# An antibody Fv against a Greek key crystallin protein

The target was a beta/gamma crystallin 'Greek key' domain-containing protein from Hyphomicrobiales.

Target sequence: MLLRSLATAAAVILGTHGLVGTASAMGNDPDQNVIRVTSATYGASCRVAPGNATYDVAARCNGLPFCNYKVSYKVLGDPAYGCKKDFQVRYQCGRRGPFQASAPGEAGYGTPVALICK

Starting Fv, numbered sequentially along each chain: VH: QVQLVQSGGGVVQPRRSLRLSCAASGFTFSNYPMHWVRQAPGKGLEWVAVITQSGFSSYYADSVKGRFTVSRDNSKNTLYLQMNSLRAEDTSVYYCARQSGLTGDSYSPSDPLDTWGQGTLVTVSS VL: QPVLTQPPSASGSPGQRVTISCSGSSSNIGSNDVNWYQQLPGTAPKLLIYSNNKRASGVPDRFSGSKSGTSASLAISGLQSEDEAVYYCAANFFTRPTDYVFGGGTKLTVL

Modelled complex:
Amino acid sequence: MLLRSLATAAAVILGTHGLVGTASAMGNDPDQNVIRVTSATYGASCRVAPGNATYDVAARCNGLPFCNYKVSYKVLGDPAYGCKKDFQVRYQCGRRGPFQASAPGEAGYGTPVALICK
Amino acid sequence: QVQLVQSGGGVVQPRRSLRLSCAASGFTFSNYPMHWVRQAPGKGLEWVAVITQSGFSSYYADSVKGRFTVSRDNSKNTLYLQMNSLRAEDTSVYYCARQSGLTGDSYSPSDPLDTWGQGTLVTVSS
Amino acid sequence: QPVLTQPPSASGSPGQRVTISCSGSSSNIGSNDVNWYQQLPGTAPKLLIYSNNKRASGVPDRFSGSKSGTSASLAISGLQSEDEAVYYCAANFFTRPTDYVFGGGTKLTVL
Repeated sequence: MLLRSLATAAAVILGTHGLVGTASAMGNDPDQNVIRVTSATYGASCRVAPGNATYDVAARCNGLPFCNYKVSYKVLGDPAYGCKKDFQVRYQCGRRGPFQASAPGEAGYGTPVALICK
Repeated sequence: QVQLVQSGGGVVQPRRSLRLSCAASGFTFSNYPMHWVRQAPGKGLEWVAVITQSGFSSYYADSVKGRFTVSRDNSKNTLYLQMNSLRAEDTSVYYCARQSGLTGDSYSPSDPLDTWGQGTLVTVSS
Repeated sequence: QPVLTQPPSASGSPGQRVTISCSGSSSNIGSNDVNWYQQLPGTAPKLLIYSNNKRASGVPDRFSGSKSGTSASLAISGLQSEDEAVYYCAANFFTRPTDYVFGGGTKLTVL
């Protein structure tokens, strides 16, 4: 009885159910301890549009337990010519948060900013 | 008043190109991400594209990726959709829309499309 | 076919309460806010409900929204003939937050 149950569970894990369950669990569960970016601003110290980096940071970091985001003006553009631009990001880790990470101006030359969900 | 006024639609043959325009007024255009959404005759809404506030990043639905390009000119308060290699299935009313959290100072990708243009019909027909 | 599933139609008599469901998954409704749009015949959509349950400016309080798990619901109480429209739910994906998706729409008929 016990051997049959264990073998059945193993077979189910290797079957279609196991593959679907594994795929559905990766990055699709909001309760997992993974990054959810809520806002990101490149040049907040320069009176730019708030959230101007949110789409790019979220696209790169959401669903990861850790993300080393490199701030680049070549990706984000220059929203405030002639101003030293900082970087600010707010995020959650599953249901925990808010958390923040930042880099001082001038950040746009590839400065790494780490988003960490333990 | 927040307003989006569209232009540029029409009837075109397959594999041809068309450019849609969406003129914004009543708000600081460069502060908001902008979207395109389309609706085939008798069908539901289909998201097409978004462009970030600066215009440097854009993202597309798989159905249009590689054929459509969204752009914006913040000095003219105007959003554009360049549609190349048009197909019969691209026949739709196209809407531009502003994304806003309705608080004015920040936004999230989950924020609603709070203001819509009037729509413009594109018919791809031989 | 739509990622967010709505019943294709709904109906009610004047003064009654109607609910419209929107069923999704943990990767969209389960992780992100739901917005609702009303499209009157021959017009552009307009924002009705945002952030799951907040009414847009000018929307009567007989419209309400809710979310539970991977499903959302739009409720219309005190149904009126002017409520006859198509209603869409919308959300983005958790892992592709740049992708915004609409439900298939529900055509509400007022009897």

All structures and binding outcomes described here were computed, and none was measured.

## The light-chain loops and CDR-H3

The first round combined light-chain F94Y and P97L, and was predicted to weaken binding. Light-chain F94 had rested against target V34, R36 and G63 and made a backbone hydrogen bond to N62, while light-chain P97 had touched target A58. The variant could not be placed reliably, so its contacts could not show whether the added hydroxyl or the lost proline ring was responsible. The starting design remained the current lead.

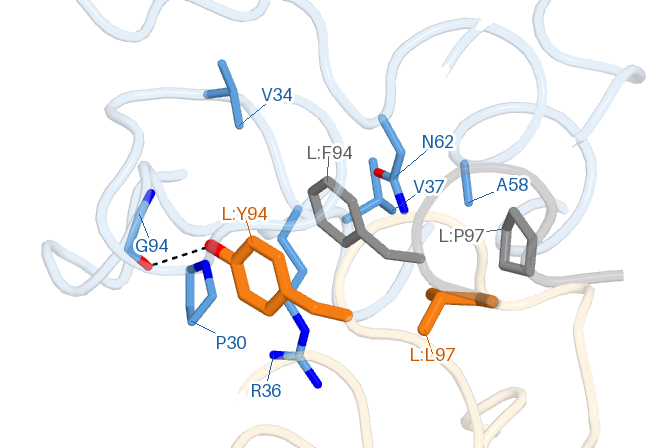
Light-chain F94Y and P97L near target V34, R36, A58 and N62, with old side chains gray, new ones orange and target residues blue. Dashes in these pictures mark polar contacts in a single prediction; a bond that most other predictions lack is treated as absent in the text.

In the second round, heavy-chain Q99H with light-chain S26T was predicted to strengthen binding greatly. Heavy-chain Q99 had hydrogen-bonded to target Y55, whereas the histidine ring packed against it. Light-chain S26 had only grazed target N28 and P30, and the threonine lay against M26. The pose also shifted, bringing hydrogen bonds from heavy-chain Q53 to the target G51 backbone and from the heavy-chain S106 backbone to target T54. The gain may have reflected this wider adjustment, and both mutations were carried forward.

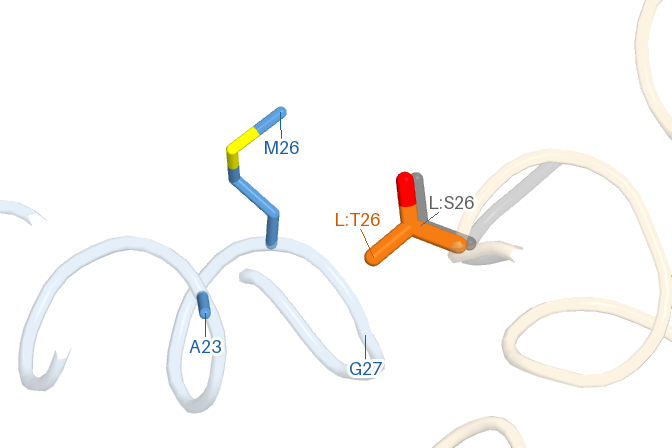
Light-chain S26T near target A23, M26 and G27, with the old binder laid onto the new pose.

Heavy-chain S106G and light-chain S31R came next, and predicted binding was stronger. Both positions kept their backbone hydrogen bonds, to target T54 and R36 respectively. The arginine also reached target D31, packing against it and forming a salt bridge, and heavy-chain S57 gained a hydrogen bond to the target V75 backbone. Charge pairing was a plausible cause, although the glycine's flexibility could have contributed. This variant became the current lead.

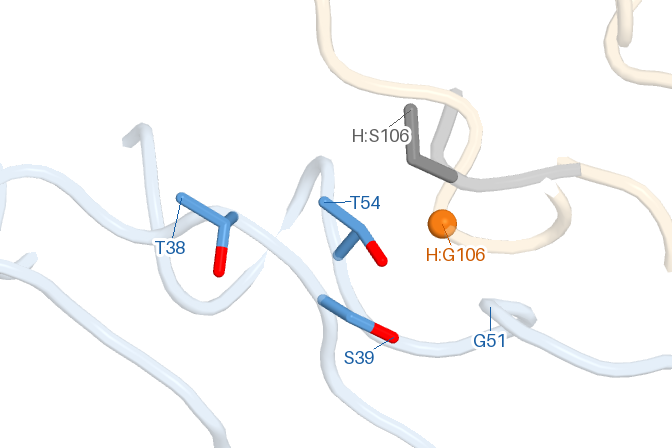
Heavy-chain S106G near target T38, S39, G51 and T54.

## The heavy-chain loops around target Y55 and V75

With heavy-chain Y107F and P109Y in the fourth round, the modelled interface deteriorated sharply. Position 107 exchanged packing against target P50 for a backbone hydrogen bond to T54. Heavy-chain Y109 kept the proline's contact with target Y55 and also reached A58 and N62. However, heavy-chain Q53 and G106 lost their hydrogen bonds, suggesting that the new contacts came at the cost of the surrounding fit. Neither mutation was kept.

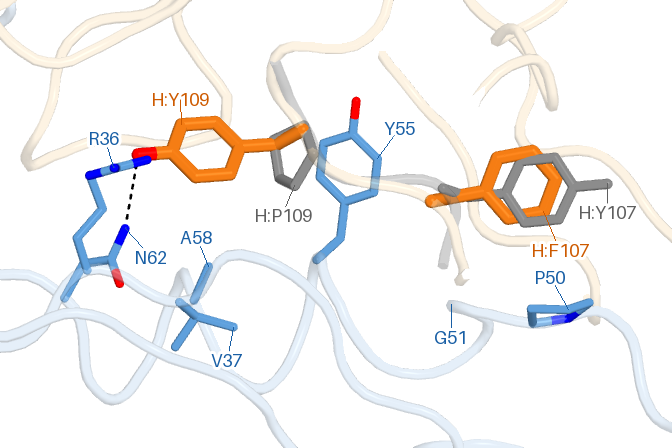
Heavy-chain Y107F and P109Y near target P50, Y55, A58 and N62, with the old binder laid onto the new pose.

The fifth round introduced heavy-chain F56Y and H99Y, which were predicted to be very harmful. In the current lead, the phenylalanine lay against target L76 and G77, and the histidine against Y55. Tyrosine would have needed more room at either site, but the variant had no dependable pose in which to check for crowding, and it was dropped.

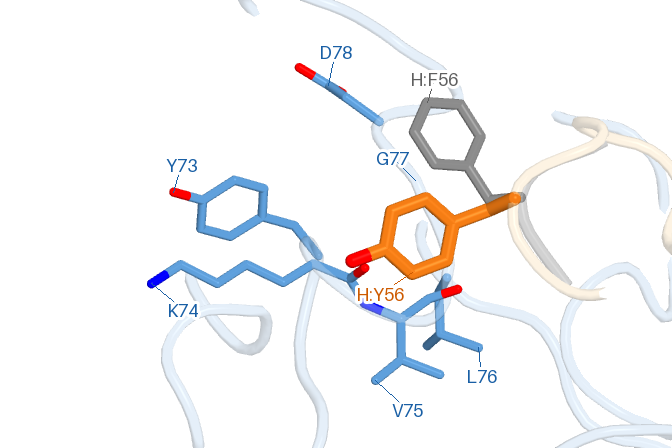
Heavy-chain F56Y near target K74, V75, L76 and G77, with the variant laid onto the earlier pose.

Predicted binding was much weaker with the sixth round's heavy-chain S57D and light-chain R31T. Heavy-chain S57 had hydrogen-bonded to target D56 and the V75 backbone. In a shifted pose, the aspartate formed a salt bridge with target R60 but sat near the negative charge of target D56. Light-chain T31 touched target P30, giving up the arginine's salt bridge and backbone bond. Repulsion and the lost charge pair could both have mattered, and the current lead stood.

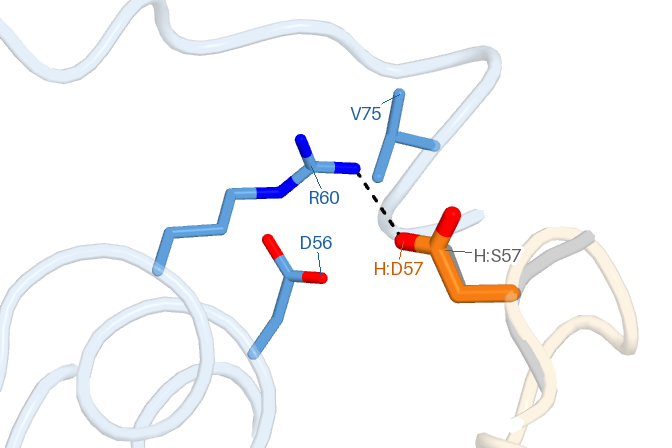
Heavy-chain S57D near target D56, R60 and V75, with the old binder laid onto the new pose.

The seventh round paired heavy-chain Y107P with the light-chain reversion T26S, and was predicted to improve binding. Heavy-chain Y107 had leaned on target P50, whereas the proline made a backbone-to-backbone hydrogen bond with target Y55. Proline has no amide hydrogen, so it presumably offered its carbonyl. In CDR-H2, heavy-chain T52 gained contact with target Y55, and heavy-chain S54 and F56 with target V75. Light-chain position 26 had no consistent contact before or after, making the proline the likelier, though unproven, contributor. Both mutations entered the current lead.

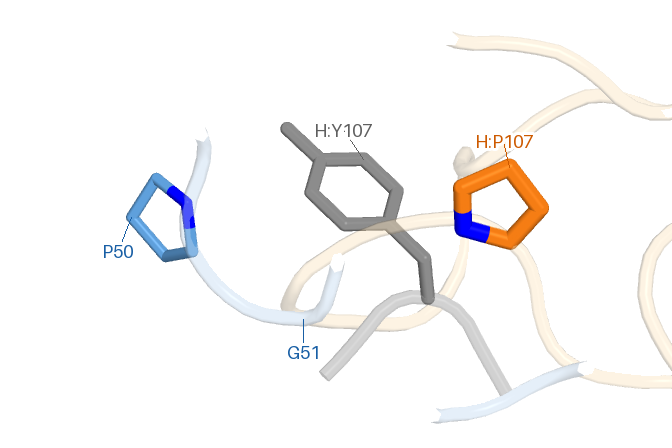
Heavy-chain Y107P near target P50 and G51.

Heavy-chain F56D and P109K, in the eighth round, were predicted to impair binding severely. The phenylalanine had packed against target K74 and V75, and the proline against Y55 and A58. No reliable pose emerged, but burying charges at these largely nonpolar contacts would probably have been costly, even with a target lysine near the aspartate. The pair was discarded.

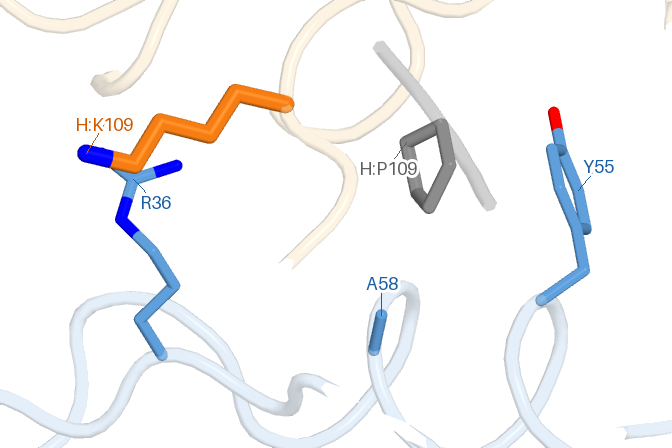
Heavy-chain P109K near target R36, Y55 and A58, with the variant laid onto the earlier pose.

The ninth round tried heavy-chain S54K and P107L, and predicted binding was far weaker. The serine had hydrogen-bonded to the target V75 backbone and touched L76, while the proline had bonded to the Y55 backbone. A long, charged lysine or a less constrained CDR-H3 might have disturbed these bonds, though the variant's placement was too uncertain to tell. The current lead was retained.

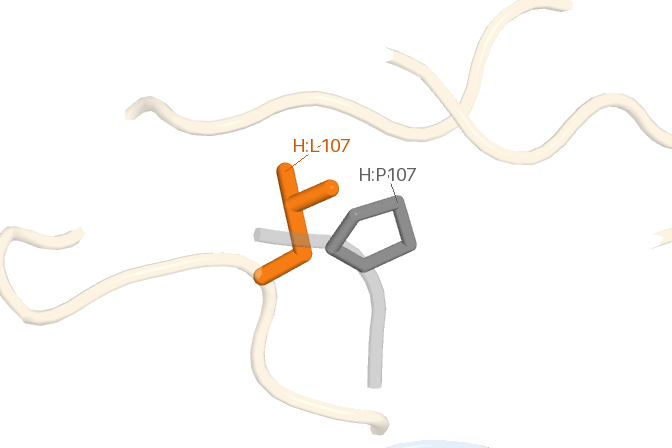
Heavy-chain P107L, with no target residue close enough to be drawn.

Heavy-chain S54L and S57T left predicted binding about the same in the tenth round. The leucine gave up the hydrogen bond to the target V75 backbone and spread over L76, G77 and P79. The threonine bonded to that backbone instead, replacing its predecessor's bond to target R60. These exchanges appeared to balance, and the current lead was unchanged.

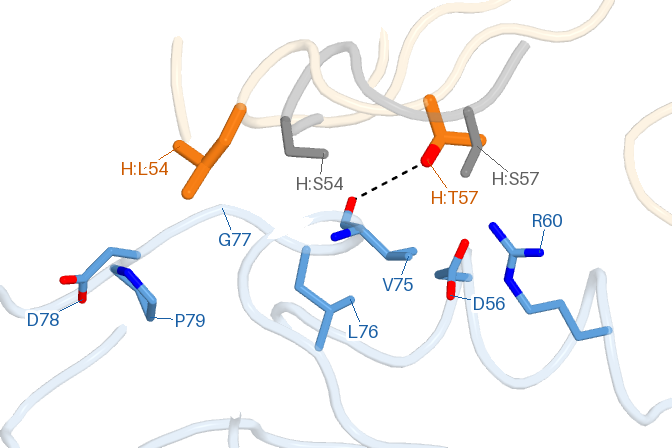
Heavy-chain S54L and S57T near target R60, V75, L76, G77 and P79.

In the eleventh round, heavy-chain P33A and F56W were predicted to weaken binding greatly. The alanine still touched target Y55, and the tryptophan still touched K74 and V75, so the local contacts explained little. Elsewhere, heavy-chain P107 lost its backbone bond, heavy-chain D105 left target P50, and light-chain T98 left target A59. Altered side-chain sizes may have changed how the loops sat, and the variant was set aside.

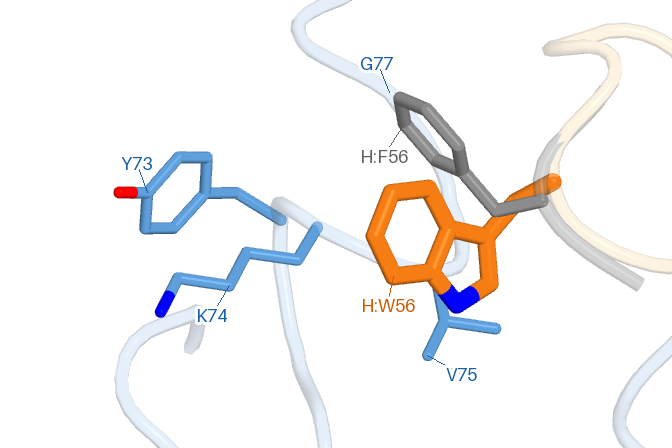
Heavy-chain F56W near target Y73, K74, V75 and G77.

The twelfth round brought heavy-chain S54H and P109R, and the modelled interface deteriorated badly. Histidine replaced the serine beside target V75 and L76, and arginine replaced the proline against Y55 and A58. A long cation may have suited that helix surface poorly, but there was no trustworthy pose to confirm it. Neither mutation was adopted.

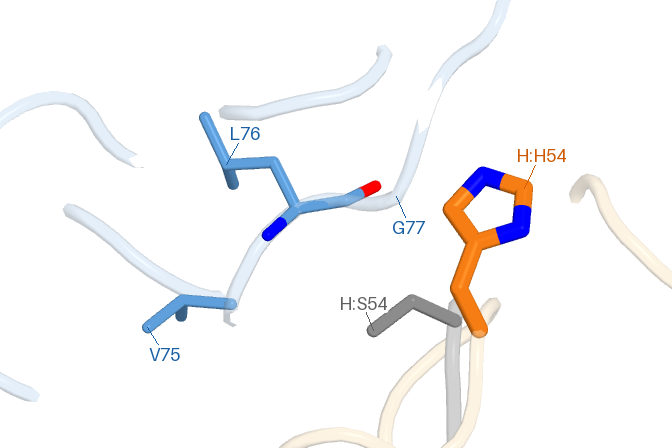
Heavy-chain S54H near target V75, L76 and G77, with the variant laid onto the earlier pose.

## CDR-L3 and the heavy-chain contacts

The heavy-chain reversion H99Q with light-chain P97V was predicted to be harmless in the thirteenth round, but offered no clear gain. The glutamine both packed against target Y55 and hydrogen-bonded to it. The valine extended the proline's contact with target A59 to A58 and N62, while heavy-chain S57 lost its bond to target R60. Histidine thus seemed dispensable in this setting, despite its presence in the second round's pair. The current lead stayed in place.

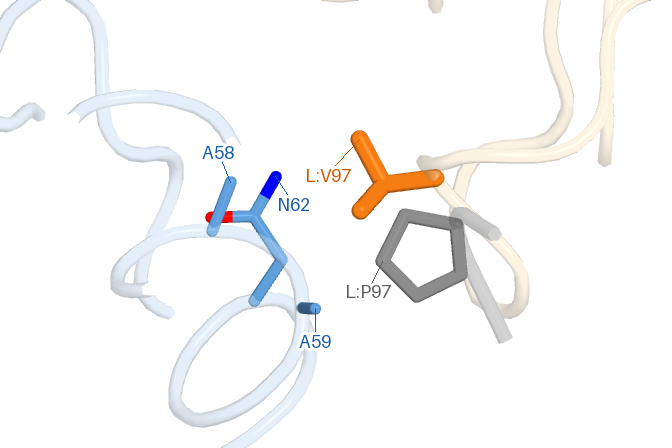
Light-chain P97V near target A58, A59 and N62.

For heavy-chain F56I and light-chain F94T, in the fourteenth round, predicted binding was much weaker. The isoleucine kept contact with target K74 and V75. The threonine, however, only brushed target N62 and G63, where the phenylalanine had covered V34, R36 and G63, and light-chain N32 lost its hydrogen bond to target R36. Losing that aromatic cover was a likely cause, although the isoleucine could not be cleared. Both were dropped.

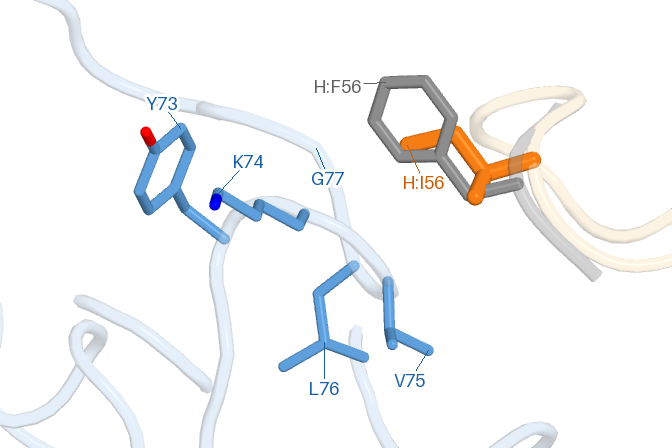
Heavy-chain F56I near target K74, V75 and L76.

The fifteenth round combined heavy-chain G106E and P109A, and was predicted to be very harmful. The glycine had skimmed target P50 and G51, and the proline had rested on Y55 and A58. The variant had no well-defined pose. Since glycine permits unusual backbone angles and proline restricts them, replacing both may have reshaped CDR-H3. The pair was not kept.

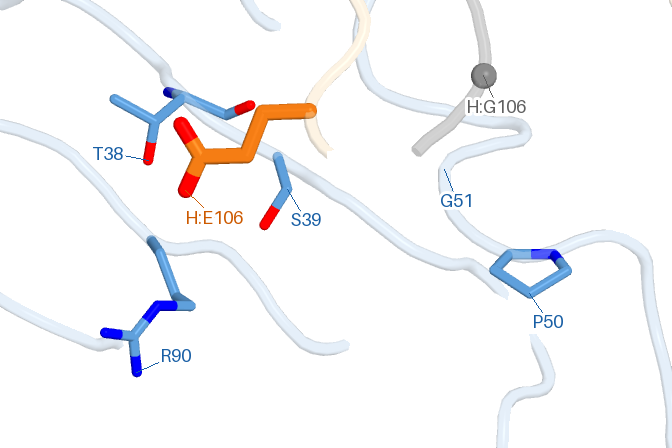
Heavy-chain G106E near target S39, P50, G51 and R90, with the variant laid onto the earlier pose.

## The whole interface

The best design came from the seventh round, with predicted binding far stronger than at the start. It carried heavy-chain Q99H, S106G and Y107P and light-chain S31R, and its interface was modelled with confidence.

Final sequence: VH: QVQLVQSGGGVVQPRRSLRLSCAASGFTFSNYPMHWVRQAPGKGLEWVAVITQSGFSSYYADSVKGRFTVSRDNSKNTLYLQMNSLRAEDTSVYYCARHSGLTGDGPSPSDPLDTWGQGTLVTVSS VL: QPVLTQPPSASGSPGQRVTISCSGSSSNIGRNDVNWYQQLPGTAPKLLIYSNNKRASGVPDRFSGSKSGTSASLAISGLQSEDEAVYYCAANFFTRPTDYVFGGGTKLTVL

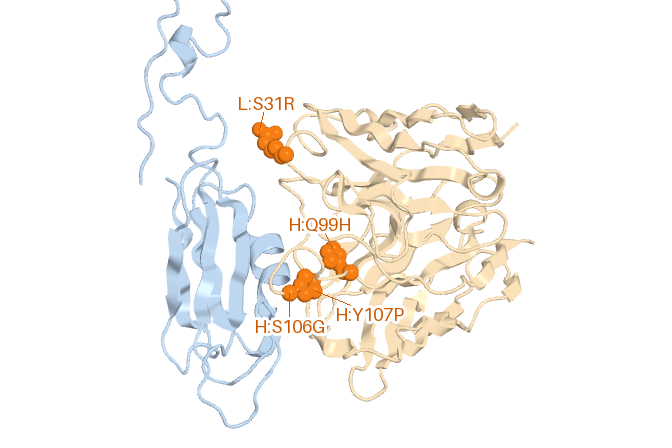
The final complex, with the target pale blue, the binder pale orange and side chains that differ from the start as orange spheres.

The predictions favored surrounding target Y55 with uncharged side chains: heavy-chain P33, T52, H99 and P109, and light-chain T98. They also favored heavy-chain G106 and P107, the latter bonding to the target Y55 backbone. On one flank, they preferred heavy-chain F56 against target K74 and V75, with a small hydroxyl side chain at heavy-chain 54 or 57 bonding to the target backbone. On the other, they preferred a positive light-chain R31 opposite target D31, and an aromatic light-chain F94 over target V34 and R36.

Heavy-chain L54 with T57 was tolerated, as was heavy-chain Q99 with light-chain V97. The predictions disfavored a variant placing an acid beside target D56, and every variant replacing heavy-chain F56, heavy-chain P109 or light-chain F94. Because mutations always came in pairs, these preferences for single positions remained inferences.